# An antibody Fv against a helix-turn-helix protein

The target was a DNA-binding helix-turn-helix protein from Actinomycetes, possibly a single domain of it: MHSLERTIKAELTAFNLTQMDLAKALGVNISTVNRKLNGSSSFTIAELRTVATFLNLNFYELTALAEEREKRARNK

The starting Fv, numbered sequentially along each chain, was: VH: QVQLQQSGAELARPGASVKLSCKASGYTFTGYFMSWVKQRTGQGLEWIGENYINIDRIYHNEKFRGKATLTADKSSSTAYVQLSSLTSEDSAVYFCARREYGVGLVYWGQGTLVTVSA VL: DVLMTQTPLSLPVSLGDQASISCRSSQSLLEGNGNSFLEWYLQKPGQSPKLLIYKVSNRASGVPDRFSGSGSGTDFTLKISRVEAEDLGVYYCFQSSYLPMTFGGGTKLEIK

Modelled complex:
């Protein structure tokens, strides 16, 4: 599981938002979101900017949180 | 109670280097971005860059790459900007500011004046 | 780089007037869901800047409701409904959507 997708899932949970809510924000069905969050397909950059704004973050804040999660995983 | 305390004024000669400090208190230092902002006397603000402290990720303004080096000491909760190869163009007040996620630069230091004089 | 252009450079007012400051970006700041990371700061003489408005129209904590922000895409406005003496100083817009993050050139709000 990729650190970016884990970060997105963690932020959704922290704000009581669902994957359906994210699907609506992206203009895709929930099965598409499930595949992107499980790593079966990729988010585009435009999609990640939309994810960030949906989570009340700018793009660079989202990517920094994801990088931090990856570093914590390596140190375990 | 968040506070950013910056180091005192610097007087330097052209070609020298100075290292400015910004000591943070009242929050978990490593959990936030620290931005640096330049303001020449009587002029506007310029964003130098920022450091996401926990992982030492630097986001540069390319205009300042090679001029300004952003670092931090996690153990002392202190962020730094080092200015190298000083010229009169570097004479300015330098601010540190903590970014609040999804908001902006909410907490600012008091600024440090750098004067470059022959 | 995203160039942020503010107008006017200087805005003389009488206390109690409405004031309006314009900020234009050289490219759209529109993110997904219609948000933009466009902020307004006030710097009083001898002080550090203070955040007033974030994400175009949200007032930062402790900012009076006489301050309001609006705009979309490339055109943004800060309005002060009734200027008070404590509002005098230099106003800057700032974008944090794209690197490098950039300030506008500033607008000095001063007494006629």
């Amino acid at each position: 599981m990729h650190s970016l997708e884990r970060t997105i899932k963690a932020e959704l949970t922290a704000f009581n938002l669902t994957q359906m809510d994210l699907a609506k924000a992206l203009g895709v069905n929930i099965s598409t979101v499930n595949r992107k969050l499980n790593g079966s397909s990729s988010f585009t950059i435009a999609e990640l900017r939309t994810v960030a704004t949906f989570l009340n973050l700018n793009f660079y804040e989202l990517t920094a949180l994801a990088e931090e999660r990856e570093k914590r995983a390596r140190n375990k | 109670q968040v506070q950013l305390q910056q180091s005192g004024a610097e007087l330097a000669r052209p070609g020298a280097s100075v290292k400015l400090s910004c000591k943070a208190s009242g929050y978990t230092f490593t959990g936030y971005f620290m931005s640096w902002v330049k303001q020449r006397t009587g002029q506007g603000l310029e964003w130098i860059g920022e450091n996401y402290i926990n992982i030492d990720r630097i986001y540069h303004n390319e205009k300042f790459r090679g001029k300004a080096t952003l670092t931090a000491d996690k153990s002392s909760s202190t962020a730094y900007v080092q200015l190298s190869s000083l010229t009169s163009e570097d004479s300015a007040v330098y601010f540190c500011a903590r970014r609040e996620y999804g908001v902006g630069l909410v907490y600012w230091g008091q600024g440090t004046l750098v004067t470059v004089s022959a | 780089d995203v160039l942020m252009t503010q107008t006017p450079l200087s805005l003389p007012v009488s206390l109690g007037d409405q004031a309006s400051i314009s900020c234009r970006s050289s490219q759209s700041l529109l993110e997904g869901n219609g948000n933009s990371f466009l902020e307004w700061y006030l710097q009083k003489p001898g002080q550090s800047p203070k955040l007033l408005i974030y994400k175009v129209s949200n007032r930062a904590s402790g900012v009076p409701d006489r301050f309001s922000g609006s705009g979309s895409g490339t055109d943004f406005t800060l309005k002060i409904s009734r200027v008070e003496a404590e509002d005098l100083g230099v106003y800057y817009c700032f974008q944090s959507s794209y690197l490098p993050m950039t300030f506008g050139g500033g607008t000095k709000l001063e007494i006629k």

All structures and binding effects here are model predictions, and experiments might show otherwise.

## CDR-H2, CDR-H3 and the C-terminal helix

In the first trial, the model's output for VH N54S was improved binding. This CDR-H2 asparagine had both hydrogen-bonded to the target's E68 and rested against it. Serine kept only the bond, suggesting that a small donor sufficed, although the contacts did not explain the gain. The variant became the current lead.

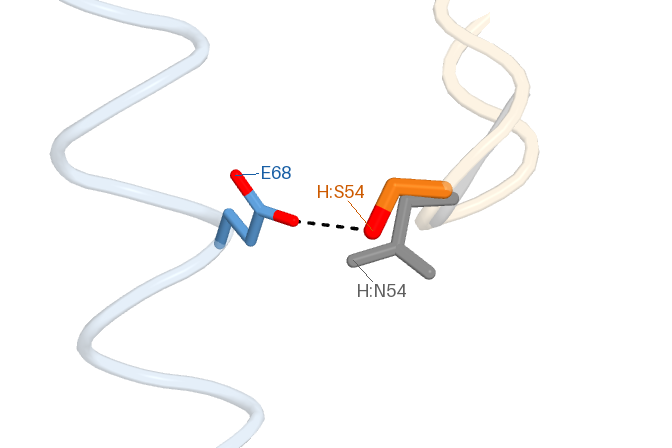
VH N54S beside the target's E68, with the old side chain gray, the new one orange and target residues blue. The close-ups each come from a single predicted structure, whose polar contacts are dashed; the text goes by what most predictions agree on, which may be fewer bonds.

The VH Y101A variant was expected to bind more weakly than the current lead. In CDR-H3, tyrosine had lain against the target's L57 and E61, whereas alanine reached only E61. The lost nonpolar cover probably mattered, and tyrosine stayed.

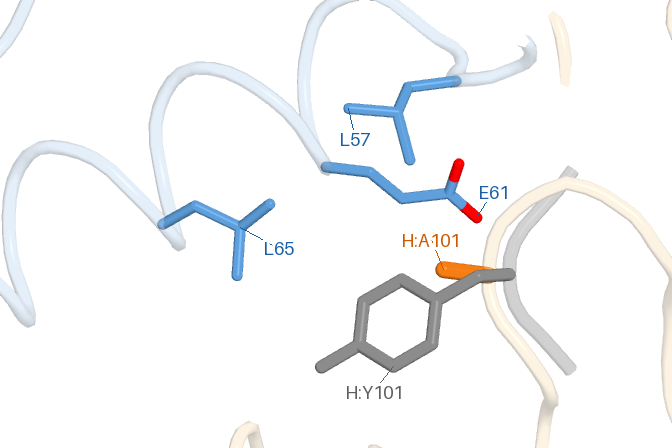
VH Y101A with the target's L57, E61 and L65.

## The light-chain loops

With VL S96L, in CDR-L3, predicted affinity diminished. Serine had only grazed the target's N58. Leucine formed a backbone hydrogen bond to it, but VH Y59 lost contact with the target's Y60. The added bulk may have shifted the fit, and the replacement was dropped.

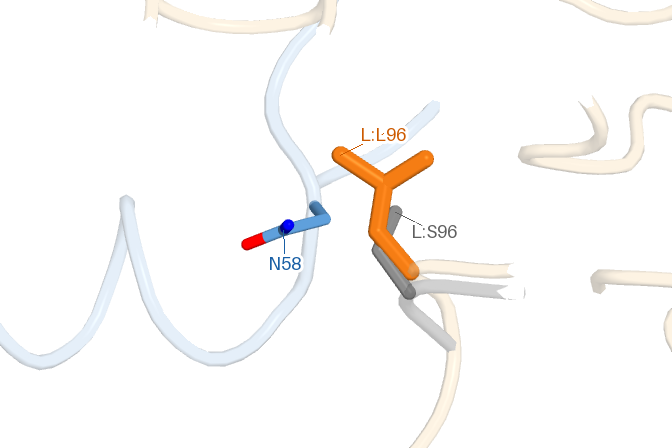
VL S96L with the target's N58.

Together, VL N33G, Y98V and L99H were computed to be highly unfavorable. In the current lead, VL N33 brushed the target's A25, T50, T53 and F54, while VL Y98 and L99 lay against its R49 and Y60, respectively. The variant could not be placed reliably, so its contacts were unknown, and it was discarded with no single replacement to blame.

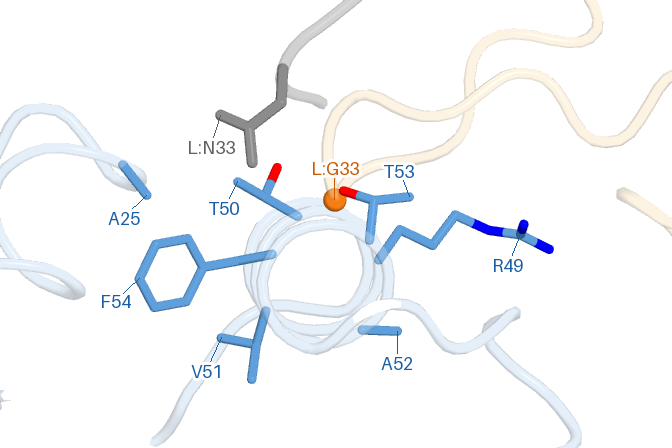
VL N33G, laid onto the earlier design's pose, with the target's A25 and R49 through F54.

The prediction for VH S54K with VL E31F and F37I was, in short, much worse. VH S54 had bonded to the target's E68, VL E31 had formed a salt bridge with its R49, and VL F37 had covered its T53, L57 and N58. Again no trustworthy arrangement emerged. Disturbing all three sites may have been too much, and none of the replacements was kept.

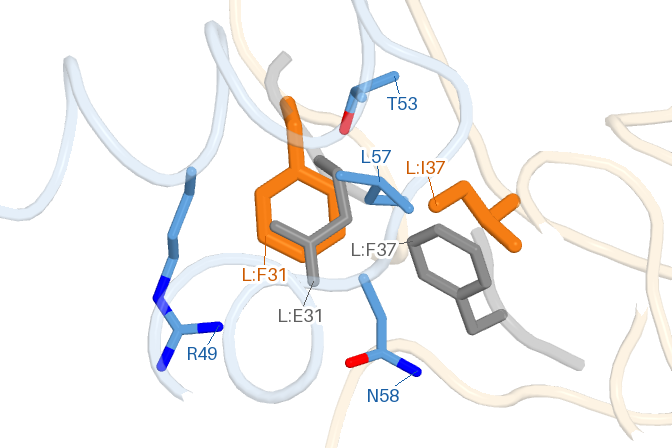
VL F37I and E31F with the target's R49, T53, L57 and N58.

## The rings around the target's E61

Grafting VH Y101W onto the current lead tightened its predicted grip. Tryptophan kept tyrosine's contacts with the target's L57 and E61 and also reached L65. Taken with the alanine result, this suggested that a broad ring suited these leucines and the glutamate's aliphatic stem. The variant became the current lead.

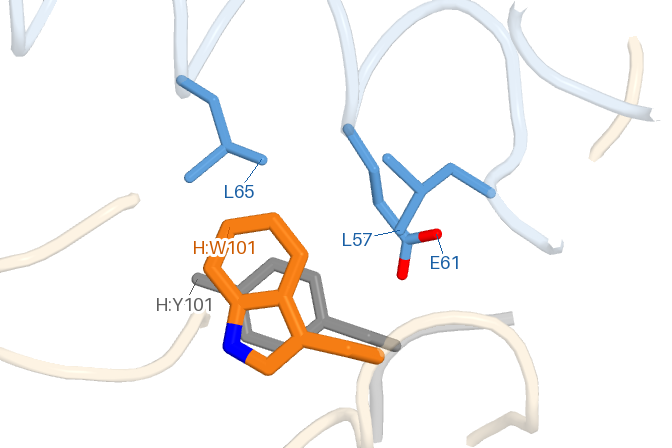
VH Y101W with the target's L57, E61 and L65.

For VH F33T, the model returned severely impaired binding. The CDR-H1 phenylalanine had rested on the target's E61 and A64, but threonine made no lasting contact. CDR-H2 also rearranged: VH Y52 let go of the target's E68, while VH S54 and D56 gained polar links to its K71. These evidently could not make up for the ring, which was retained.

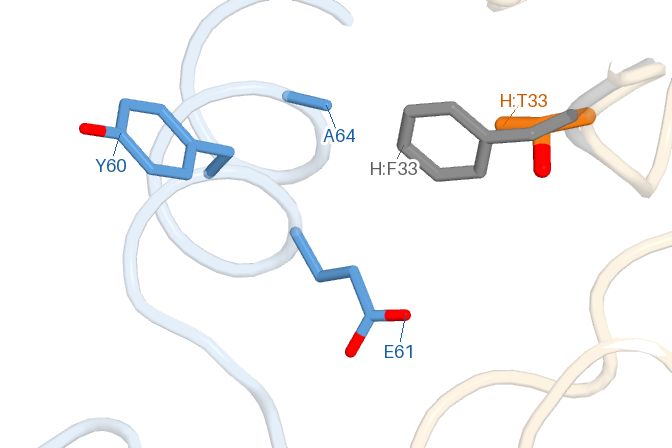
VH F33T with the target's Y60, E61 and A64.

## CDR-L3 and CDR-L1, from the target's R49 to Y60

The VL L99M variant was expected to bind on par with the current lead. Methionine lay against the target's Y60 as leucine had, apparently offering an equivalent nonpolar surface. Leucine stayed.

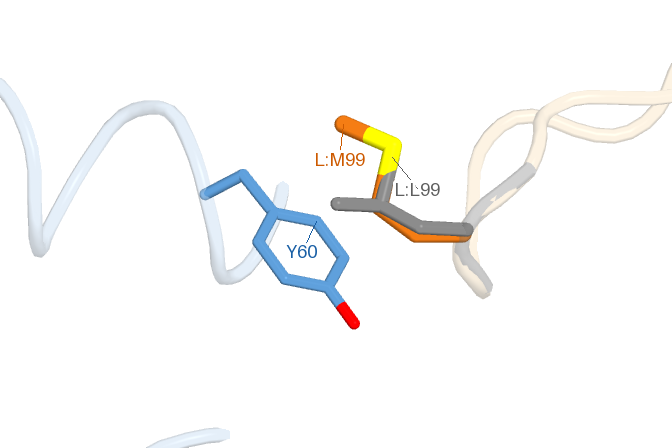
VL L99M with the target's Y60.

With VL L99I, predicted affinity was retained. Isoleucine also met the target's Y60, and a salt bridge between VH R99 and the target's E61 disappeared without evident cost. The current lead was unchanged.

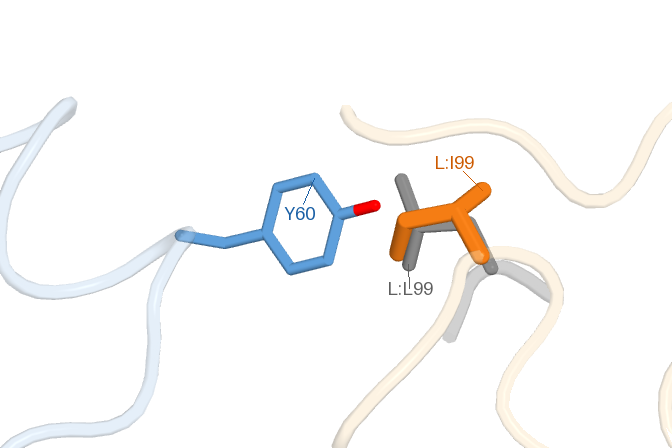
VL L99I with the target's Y60.

The combination of VL L30V, G32V and S97D was computed to be favorable. In CDR-L1, VL V30 touched the target's R49, where leucine had made no stable contact. VL V32 nestled against the target's T50, T53 and F54, whereas glycine had only skimmed T50. In CDR-L3, VL D97 kept serine's backbone hydrogen bond to the target's R49 and added a bond to the backbone of its F59.

The new contacts apparently outweighed the loss of the salt bridges from VH R99 and VL E31, and of the contact between VH W101 and the target's L57. All three replacements entered the current lead, their separate contributions unresolved.

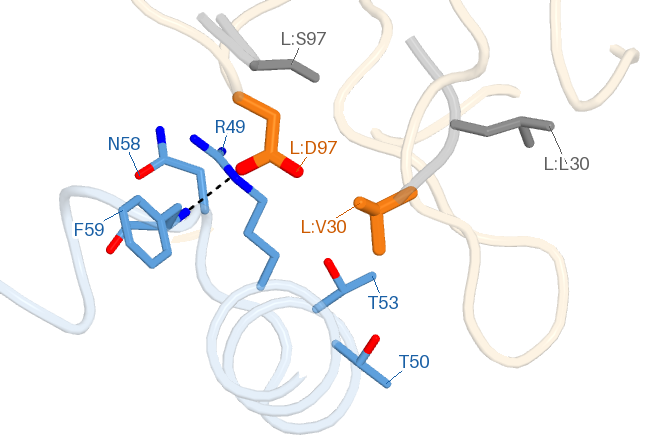
VL S97D and L30V with the target's R49, T50, T53, N58 and F59.

Tried again on this background, VL L99I was, in a word, neutral in the model. Both leucine and isoleucine touched the target's Y60 and held it through a backbone hydrogen bond, so branching seemed to matter little. Leucine remained.

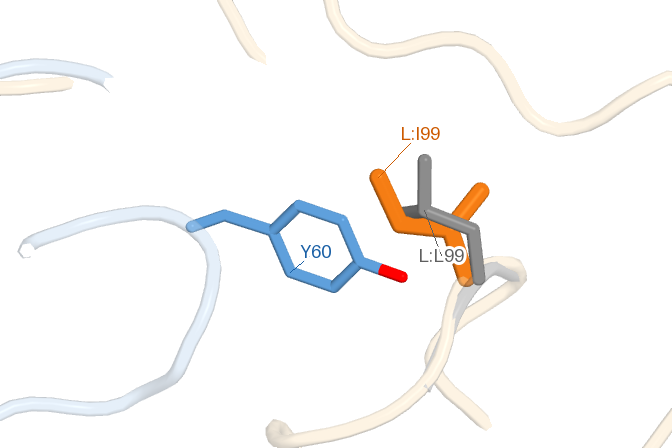
VL L99I with the target's Y60.

Adding VH W101R with the reversions VL V32G and D97S greatly loosened the predicted grip. Arginine traded tryptophan's contacts with the target's E61 and L65 for one with L57 and a salt bridge to E11. Glycine gave up valine's close fit, and serine lost the bond to the target's F59 backbone. VL E31 regained its salt bridge to the target's R49, but charge pairs seemed a poor exchange for what was lost. The set was rejected.

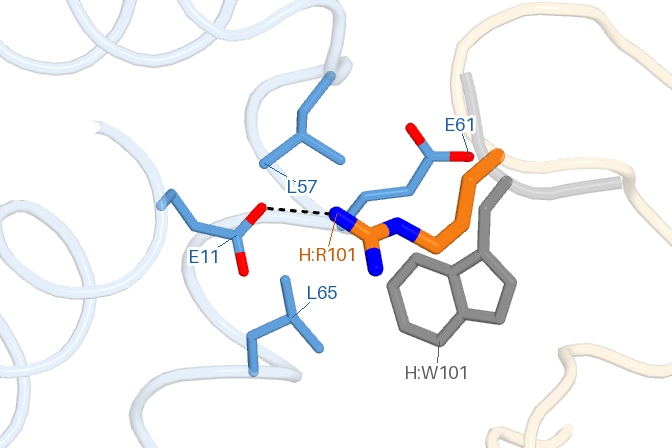
VH W101R with the target's E11, L57, E61 and L65.

The model's output for VL N33T was essentially unaltered binding. Asparagine had only brushed the target's F54, and threonine made no persistent contact, as suited a position at the rim. It was not adopted.

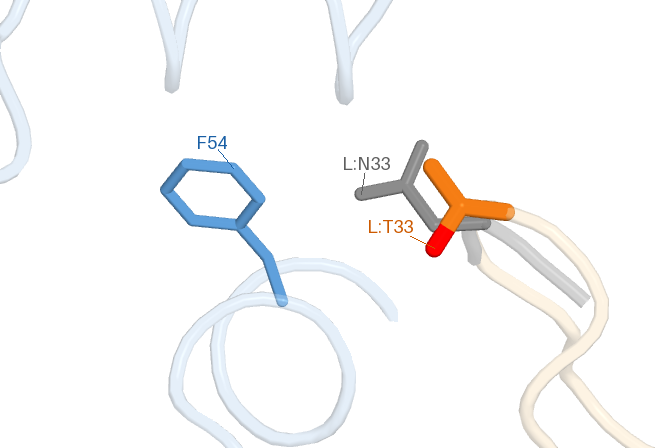
VL N33T with the target's F54.

## CDR-H2 and the light-chain contacts

The variant with VH I55Q, VH R57D and VL L99Y was expected to bind more weakly. Isoleucine had spanned the target's E67, E68 and K71, but glutamine engaged only E68, adding a hydrogen bond there. Aspartate paired with the target's K71 yet put a negative charge beside E67, arginine's former salt-bridge partner, and was probably repelled. Tyrosine preserved leucine's contacts with the target's Y60, although VH Y59 lost its own, and VL D97 lost its bond to the target's F59. The current lead stood.

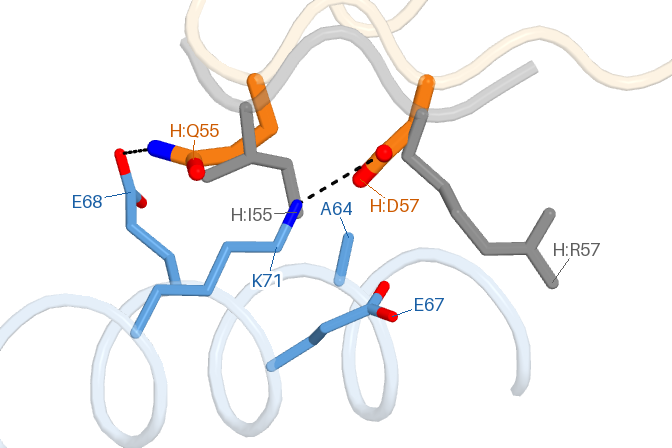
VH I55Q and R57D with the target's A64, E67, E68 and K71.

With VL D97F alone, predicted affinity fell steeply. Phenylalanine kept the backbone bond to the target's R49 and leaned against that residue, while VL V30 lost touch with it. The ring could not accept a hydrogen bond from the target's F59 backbone, a likely reason for the decline. Aspartate stayed.

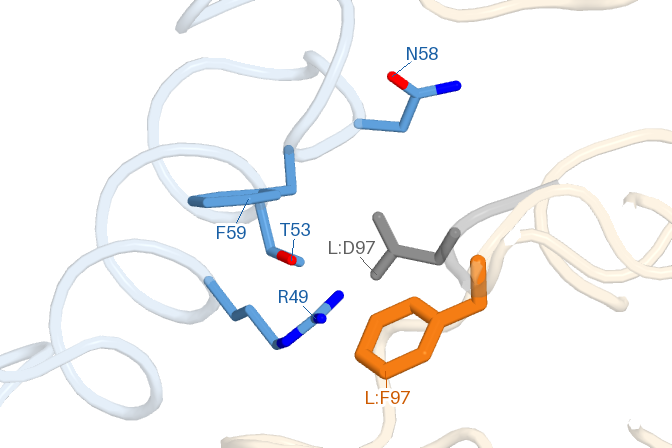
VL D97F with the target's R49, T53, N58 and F59.

VH I55F with VL N35D and Y98M was computed to be strongly unfavorable. Phenylalanine still covered the target's E67, E68 and K71 but lacked isoleucine's backbone bond to K71. Aspartate, like asparagine, skimmed the target's T53 and N56, and methionine took over tyrosine's contact with R49. Meanwhile VL D97 exchanged its hydrogen bonds to the target's R49 and F59 for a salt bridge to R49. The lost bonds may explain the drop, but no replacement was isolated and none was kept.

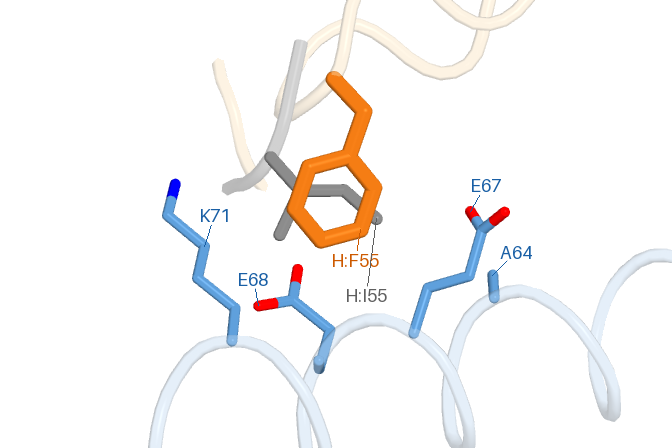
VH I55F with the target's A64, E67, E68 and K71.

## The assembled interface

The best design carried VH N54S and Y101W with VL L30V, G32V and S97D. Its interface was confidently modelled, and it was predicted to bind far better than the starting Fv: VH: QVQLQQSGAELARPGASVKLSCKASGYTFTGYFMSWVKQRTGQGLEWIGENYISIDRIYHNEKFRGKATLTADKSSSTAYVQLSSLTSEDSAVYFCARREWGVGLVYWGQGTLVTVSA VL: DVLMTQTPLSLPVSLGDQASISCRSSQSLVEVNGNSFLEWYLQKPGQSPKLLIYKVSNRASGVPDRFSGSGSGTDFTLKISRVEAEDLGVYYCFQSDYLPMTFGGGTKLEIK

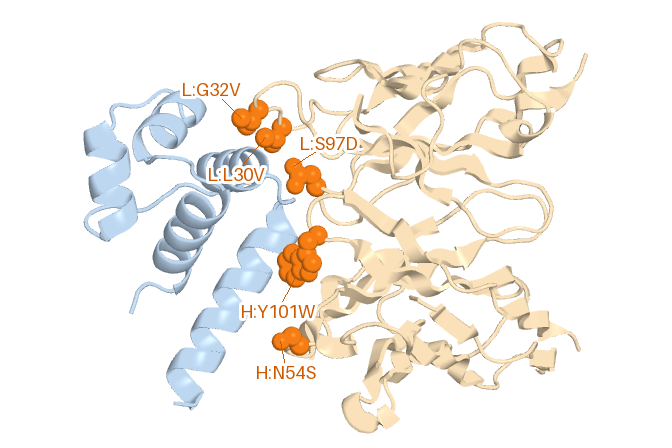
The final complex, with the target pale blue, the binder pale orange and side chains that differ from the start as orange spheres.

Along the target's C-terminal helix, the predictions favored aromatic cover: phenylalanine at VH 33 over E61 and A64, and tryptophan at VH 101 over E61 and L65. They also favored a small hydrogen-bond donor at VH 54 for the target's E68. Isoleucine at VH 55 and arginine at VH 57, facing the target's E67, appeared worth keeping, though neither was varied alone.

In the light chain, the predictions favored aspartate at VL 97, bonded to the target's F59 backbone, together with valines at VL 30 and 32 against the helix bearing its R49 and T53. Leucine, isoleucine or methionine served equally at VL 99 against the target's Y60.

They argued against shrinking either heavy-chain ring, placing leucine at VL 96 or phenylalanine at VL 97, and, less certainly, setting an acid beside the target's E67. Throughout, new salt bridges did not rescue variants that had lost close nonpolar contacts or hydrogen bonds involving the backbone.